Client: My target is the phosphatase-like domain-containing protein from Rhodobacterales annotated as a beta-lactamase hydrolase-like protein, possibly just one domain of it. The binder is a nanobody.

Target: MDIRYLTPDFAVSPQIDPAQMPALREAGFTDILCNRPDDEVDADLSFAAMGRAAEAEGLRLHANPIVNGAMTEDNIAAQRRVADAGTKVLAYCRSGTRSTVAWALAMAGTMPTDAIVTAAAQSGYDIRPLAAQIDQRAPG

Starting nanobody: QVQLVESGGALVQPGGSLRLSCAASGFTHKIYEMRWYRQAPGKEREWVAGMDVGYGVTSYEDSVKGRFTISRDDARNTVYLQMNSLKPEDTAVYYCNVYAGRDYWGQGTQVTVSS

The predicted pose of the binder on its target:
């Protein structure tokens, strides 16, 4: 299990397995954010299957499917809403990259761009190519 | 049709460096991700490094972070893995993976780190 903390309360991961839900609960997560569209996975990793596994452990599963190459403003807004809920969240996609990018764009203006980039880098995601886009999204 | 050709695997001493290459050709669909995996004898294949083509974001497994660098030559549709400070634990067959709506795999290149 490969958990990458962007903040103490928001982590990203590559695809997780339904069998890992107990370990996620033990790590203190309460919310799981699925950034992976169903058409990328087999039925046993579908949103519904992951939801059943999460519910069995008392975890909430949220949907915010991000299509490769087609991340939307609604995706960024949804990522922001879950990140701002004050709960401990694990977001996942295929590699964790889309989850991280959506988080970074969602946090634009809430913290310095350098801090966003540093948080991702410490978790193993080099998002420096996005710095200009993050700056452009910051209010003001 | 689709072809992934890895190269650059060799025998090197601990602390040495290697650069692996993966030339991708014949793709008719958009390439979304390019990745390196490795498989040591008797172990499962594990992810090492990845690059998202659209955003340019790179990512690394913890044990190689700071030592390995993934990069791409857009003009040649080739992905590289620069491996520095090599350790015996890095000994494995290294595989190129391309995601373009489905996964495509190369046949692998052997890296051996030994005195």
């Amino acid at each position: 299990m490969d958990i990458r903390y962007l903040t103490p309360d928001f982590a990203v991961s590559p695809q997780i397995d339904p069998a890992q839900m107990p370990a996620l609960r033990e790590a203190g997560f309460t919310d799981i954010l699925c950034n992976r569209p169903d058409d990328e996975v087999d039925a046993d990793l579908s949103f519904a299957a992951m939801g059943r596994a999460a519910e069995a452990e008392g975890l909430r599963l949220h949907a915010n499917p991000i299509v490769n190459g087609a991340m939307t403003e609604d995706n960024i807004a949804a990522q922001r809403r879950v990140a701002d809920a004050g709960t401990k969240v694990l977001a996942y996609c295929r590699s964790g990259t889309r989850s991280t990018v959506a988080w970074a764009l969602a946090m634009a203006g809430t913290m310095p761009t350098d801090a966003i980039v540093t948080a991702a880098a410490q978790s193993g995601y080099d998002i420096r190519p996005l710095a200009a886009q993050i700056d452009q999204r910051a209010p003001g | 049709q689709v072809q992934l050709v890895e190269s650059g695997g060799a025998l090197v001493q601990p602390g040495g460096s290697l650069r692996l290459s993966c030339a991708a050709s014949g793709f008719t669909h958009k390439i979304y991700e390019m990745r390196w995996y490795r498989q040591a004898p008797g172990k499962e294949r594990e992810w090492v490094a990845g690059m998202d083509v659209g955003y340019g974001v790179t990512s690394y497994e913890d044990s190689v972070k700071g030592r390995f660098t993934i990069s791409r030559d857009d003009a040649r549709n080739t992905v590289y893995l620069q491996m520095n400070s090599l350790k015996p634990e890095d000994t494995a067959v290294y595989y190129c993976n391309v995601y373009a709506g489905r996964d495509y795999w190369g046949q692998g290149t052997q890296v051996t780190v030994s005195s």

Where does it sit?

Consultant: Numbering each chain sequentially, the site spans the target's loop residues Arg94 and Ser95, a hydrophobic patch around Met71, Thr97, Val101 and Leu130, and the stretch from Gly124 to Ile127. The nanobody's CDR1 and CDR3 face Arg94, while CDR2 lies along the patch and that stretch. Nothing here is measured: all structures and effects are computed predictions.

Client: With the starting nanobody as the parent sequence, what does E33F + G56P do?

Consultant: It is expected to reduce affinity sharply, and the complex cannot be modelled reliably. The binder's Glu33 forms a salt bridge with target Arg94 and a hydrogen bond with Ser95, and phenylalanine's side chain can make neither. Proline may also strain CDR2 at Gly56, which only grazes the target.

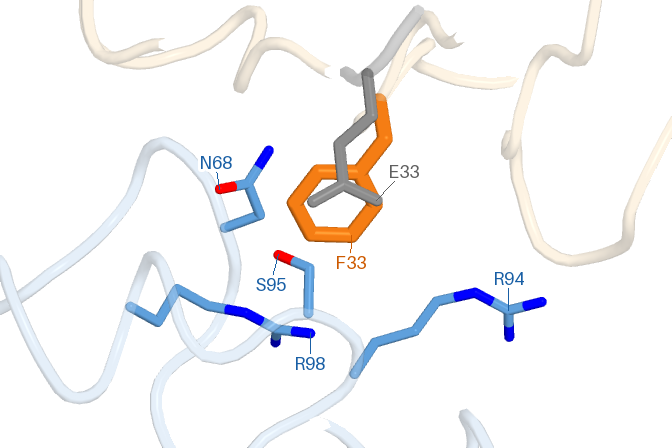
E33F near target Asn68, Arg94, Ser95 and Arg98, with the old side chain gray, the new one orange and the target blue. The close-ups each come from a single predicted structure, whose polar contacts are dashed; the text counts only contacts that most of the models share.

Client: And D52E + Y99D?

Consultant: Affinity is expected to drop, with the binding geometry left uncertain. The binder's Asp52 rests against target Thr97, and its Tyr99 against Arg94. Aspartate might seem a natural partner for arginine, but it probably cannot replace the ring's broad surface.

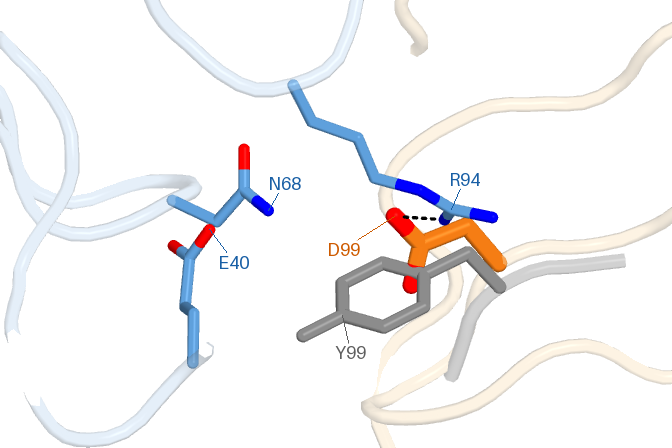
Y99D with target Glu40, Asn68 and Arg94.

Client: What about D52Y + S59G?

Consultant: A large reduction in affinity is expected, and no dependable arrangement emerges. Tyrosine may crowd target Thr97, while glycine removes the side chain with which the binder's Ser59 touches target Tyr125.

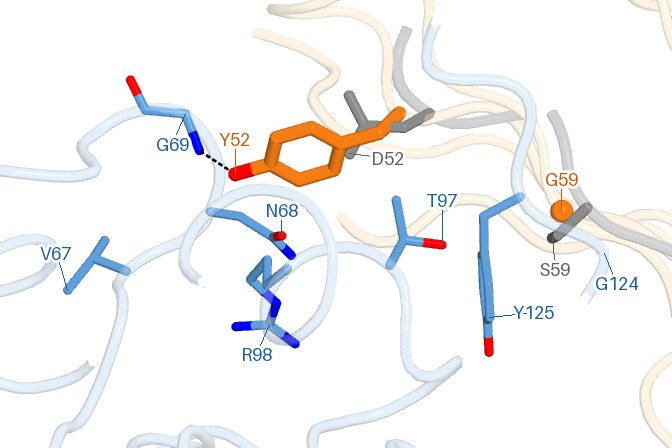
D52Y + S59G among target Asn68, Thr97, Arg98 and Tyr125.

Client: How does Y32H + G56W fare?

Consultant: This mutant is expected to reduce affinity greatly, and its placement is doubtful. Histidine offers a smaller ring where the binder's Tyr32 meets target Asn68. Tryptophan adds considerable bulk at a glycine, whose flexibility the loop may need.

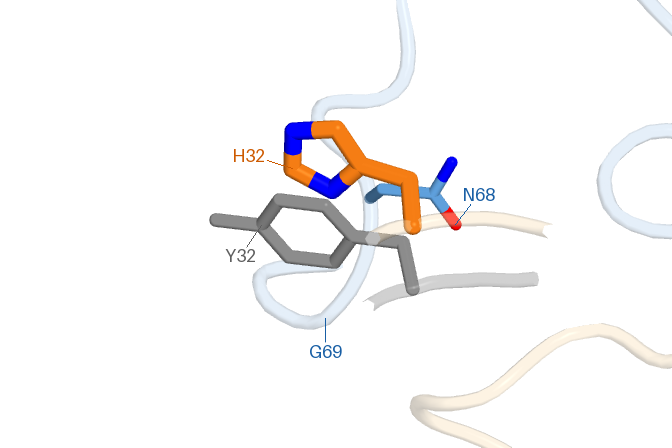
Y32H beside target Asn68 and Gly69.

Client: Y32F + Y55I?

Consultant: Expect much lower affinity, with no trustworthy structure. Position 32 loses just a hydroxyl. The binder's Tyr55 covers target Met71, Val101 and Leu130, and branched isoleucine may fit that surface poorly, though the two effects cannot be separated.

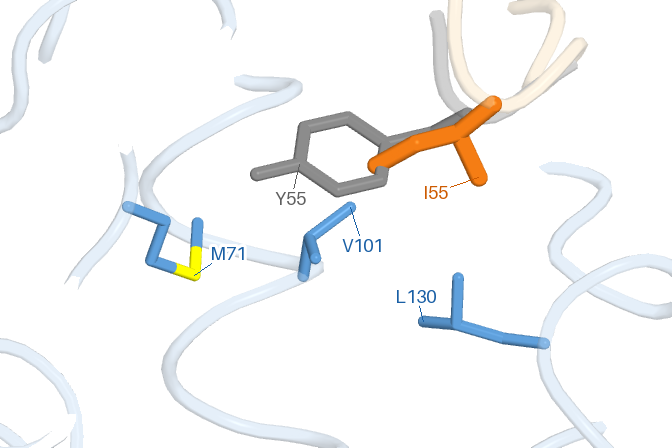
Y55I facing target Met71, Val101 and Leu130.

Client: What if two neighbours swap, V57T + T58V?

Consultant: The swap is expected to reduce affinity severely, and the docking becomes uncertain. The binder's Val57 nestles among target Thr97, Ile127 and Leu130, so threonine would put a hydroxyl in greasy surroundings. Its Thr58 bonds to target Asp126 backbone to backbone, which valine could in principle also do.

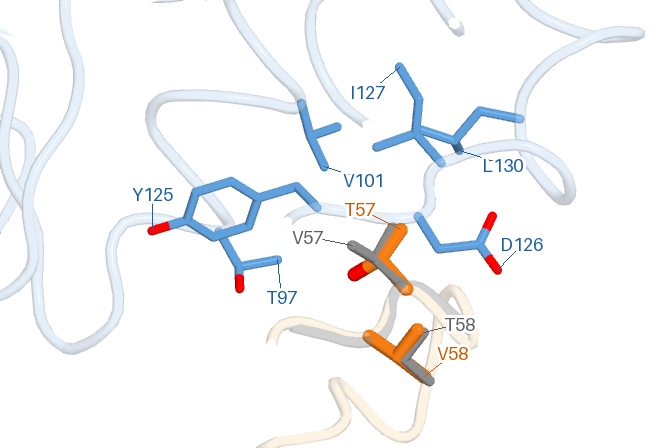
V57T + T58V laid onto the parent's pose, near target Thr97, Asp126, Ile127 and Leu130.

Client: And V57N + Y99S?

Consultant: Here a steep loss of affinity is expected, again without a reliable complex. Asparagine brings a polar group to that same hydrophobic spot, and serine removes the ring lying against target Arg94. Either could be costly.

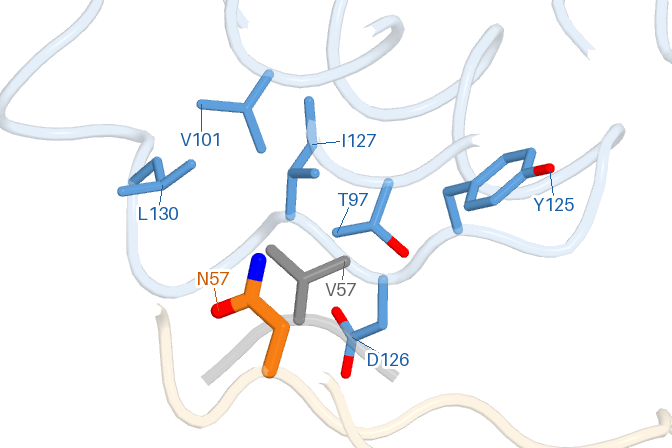
V57N with target Thr97, Val101, Ile127 and Leu130.

Client: What happens with Y32F + T58N?

Consultant: It is expected to reduce affinity. Yet the binder's Phe32 still touches target Asn68, and its Asn58 keeps the backbone hydrogen bond to Asp126, so the contacts do not explain the decline.

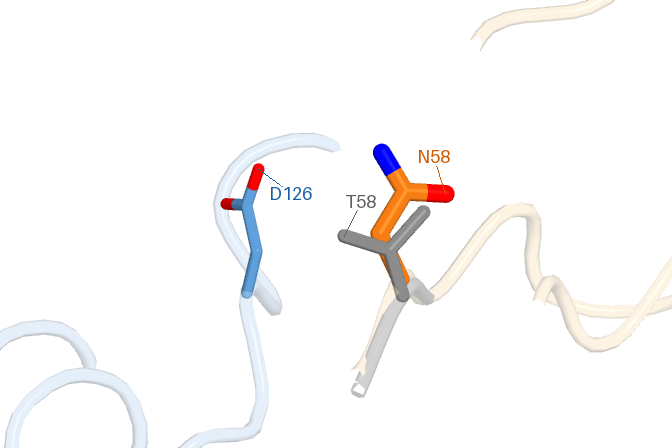
T58N next to target Asp126.

Client: H29I + Y55W?

Consultant: Affinity is expected to fall a long way, and the binder's position is unresolved. Its His29 has no consistent target contact, but could help shape CDR1. Tryptophan enlarges the ring facing target Met71, Val101 and Leu130. This pair cannot tell us which mutation is responsible.

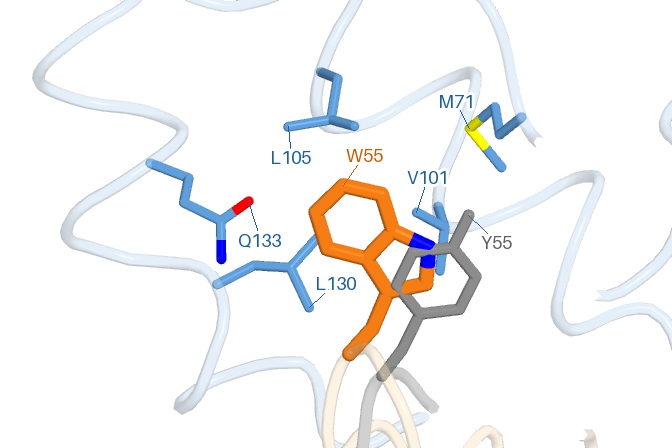
Y55W near target Met71, Val101, Leu105 and Leu130.

Client: What about R35E + S59L?

Consultant: This is expected to enhance affinity greatly, and it becomes the parent sequence. The binder's Arg35 sits close to target Arg94, positive against positive, whereas Glu35 forms a salt bridge with it. Leu59 keeps serine's contact with target Tyr125 and also reaches Arg4 and Gly124. Turning repulsion into attraction and filling more space both plausibly help.

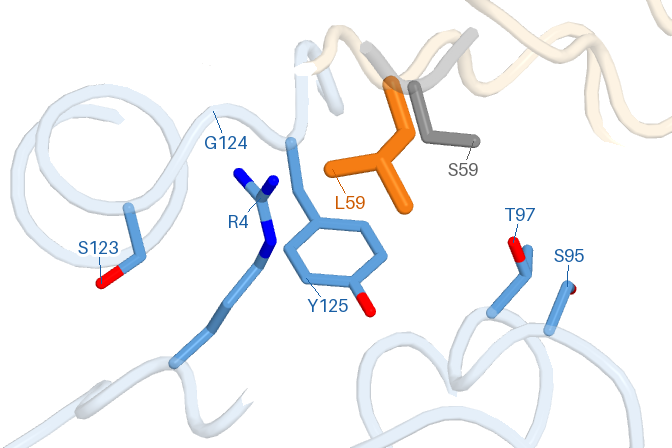
S59L among target Arg4, Gly124 and Tyr125.

Client: From there, Y55L + L59F?

Consultant: The pair is expected to enhance affinity, so both mutations carry forward. The binder's Leu55 retains target Val101 but gives up Leu130. Its Phe59 stays against target Tyr125, trading Arg4 and Gly124 for Ser95. An aromatic ring may suit that location enough to offset the smaller residue at 55, but that is an inference.

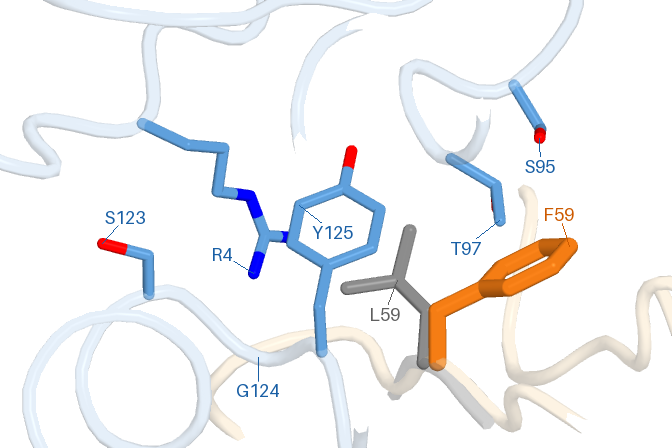
L59F with target Arg4, Ser95, Gly124 and Tyr125.

Client: How about E33L + D103L?

Consultant: A major reduction in affinity is expected, and the model finds no convincing fit. The binder's Glu33 and Asp103 both form salt bridges with target Arg94. Leucines would remove these, along with the hydrogen bond to Ser95, probably leaving the arginine's charge poorly compensated.

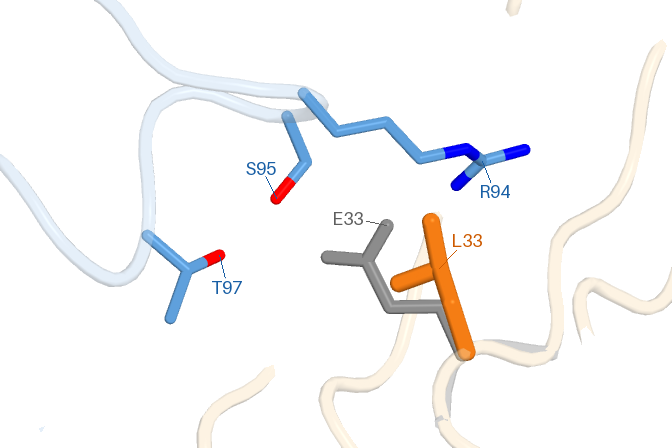
E33L laid onto the parent's pose, beside target Arg94, Ser95 and Thr97.

Client: N97S + Y99F?

Consultant: Those mutations are expected to reduce affinity. The binder's Asn97 hydrogen-bonds to target Arg94, which the shorter serine hardly reaches. Phe99 remains against Arg94 and adds contact with target Glu40. The lost bond is a likely cause, although the missing tyrosine hydroxyl may matter too.

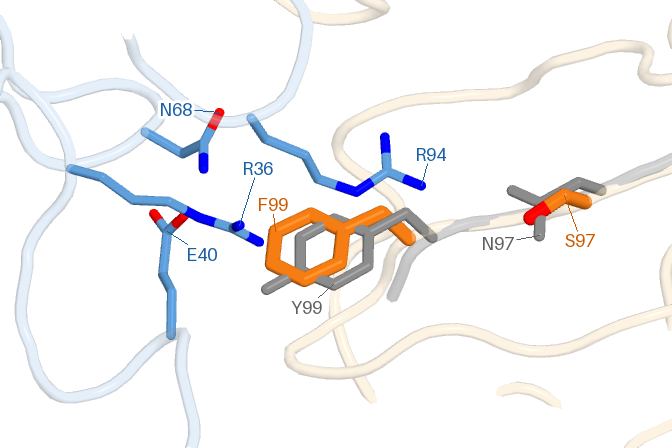
N97S + Y99F near target Arg36, Glu40, Asn68 and Arg94.

Client: And L55F + Y99E?

Consultant: Affinity is expected to be reduced substantially. That is despite the binder's Phe55 extending from target Val101 to Met71 and Leu130. Its Glu99 still touches target Arg94, but without a salt bridge. My inference is that losing the ring, or adding an acid near target Glu40, outweighs the wider coverage.

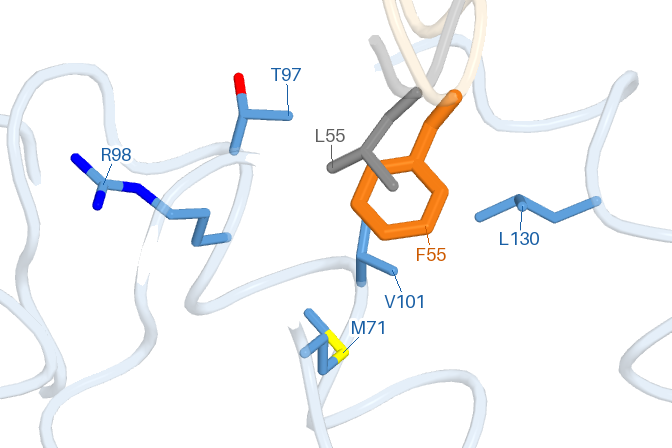
L55F against target Met71, Val101 and Leu130.

Client: What does Y32G + F59V do?

Consultant: It is expected to reduce affinity markedly. The binder's Gly32 scarcely meets target Asn68, and its Val59 keeps Tyr125 but loses Ser95. The interface also shifts: binder Lys30 bonds to the backbone of target Gly69, Leu55 reaches Leu130 and Val57 reaches Val101, while Asp52 leaves Thr97. Those gains apparently cannot make up for removing both rings.

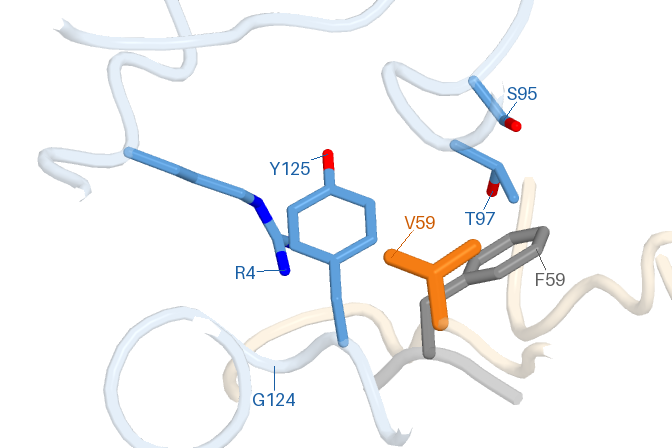
F59V with target Ser95, Thr97 and Tyr125.

Client: L55Q + Y99Q?

Consultant: Far weaker affinity is expected, and the predicted arrangement is unreliable. Glutamine puts a polar amide where the binder's Leu55 meets target Val101, and a flexible chain where its Tyr99 lies against Arg94. Both probably sacrifice close packing.

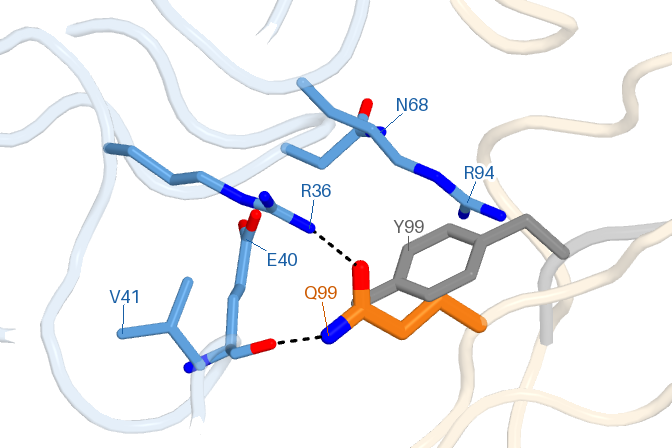
Y99Q near target Arg36, Glu40 and Arg94.

Client: And L55W + F59Y?

Consultant: This mutant is expected to enhance affinity and replaces the parent sequence. Where leucine touches only target Val101, the binder's Trp55 also spreads over Met71, Thr97, Arg98 and Leu130. Its Tyr59 keeps phenylalanine's contacts with target Ser95 and Tyr125. The broad indole is the likelier contributor, though neither mutation is isolated. The earlier loss with Trp55 may therefore reflect H29I or the different background.

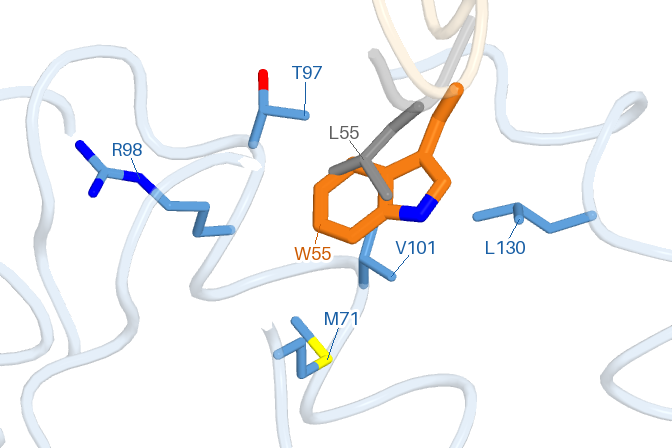
L55W over target Met71, Thr97, Arg98, Val101 and Leu130.

Client: Which design comes out best overall?

Consultant: That last one, which differs from the start by R35E + Y55W + S59Y. It has a confidently modelled interface and is expected to enhance affinity greatly over the starting nanobody.

Final nanobody: QVQLVESGGALVQPGGSLRLSCAASGFTHKIYEMEWYRQAPGKEREWVAGMDVGWGVTYYEDSVKGRFTISRDDARNTVYLQMNSLKPEDTAVYYCNVYAGRDYWGQGTQVTVSS

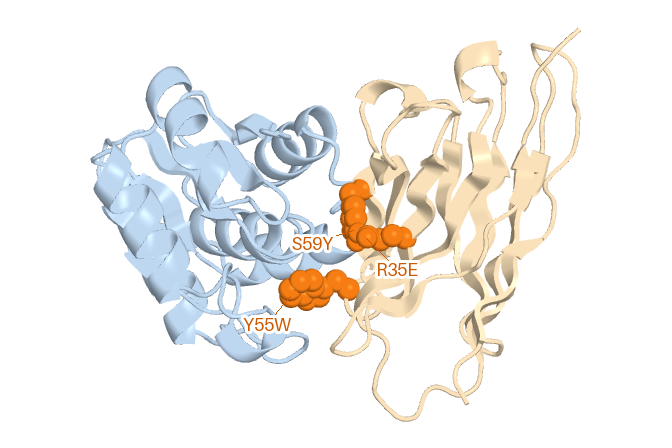
The whole final complex, with the target pale blue, the binder pale orange and the side chains that differ from the start as orange spheres.

Client: So what does this target want from a binder?

Consultant: The predictions favor surrounding target Arg94 with complementary partners: the binder's acidic Glu33, Glu35 and Asp103, a hydrogen bond from Asn97, and the ring of Tyr99. Along the hydrophobic patch they favor a broad tryptophan at binder position 55 and nonpolar Val57, with an aromatic residue at 59 against target Ser95 and Tyr125. The best design also retains Tyr32 against target Asn68, Asp52 against Thr97, and backbone bonds from Thr58 and Tyr60 to target Asp126 and Gly124.

They argue against a positive charge beside target Arg94, hydrophobic replacements for its acidic partners, polar residues at binder positions 55 and 57, and giving up Tyr99 or Gly56. Because every mutant changes two positions, each single-residue preference remains an inference.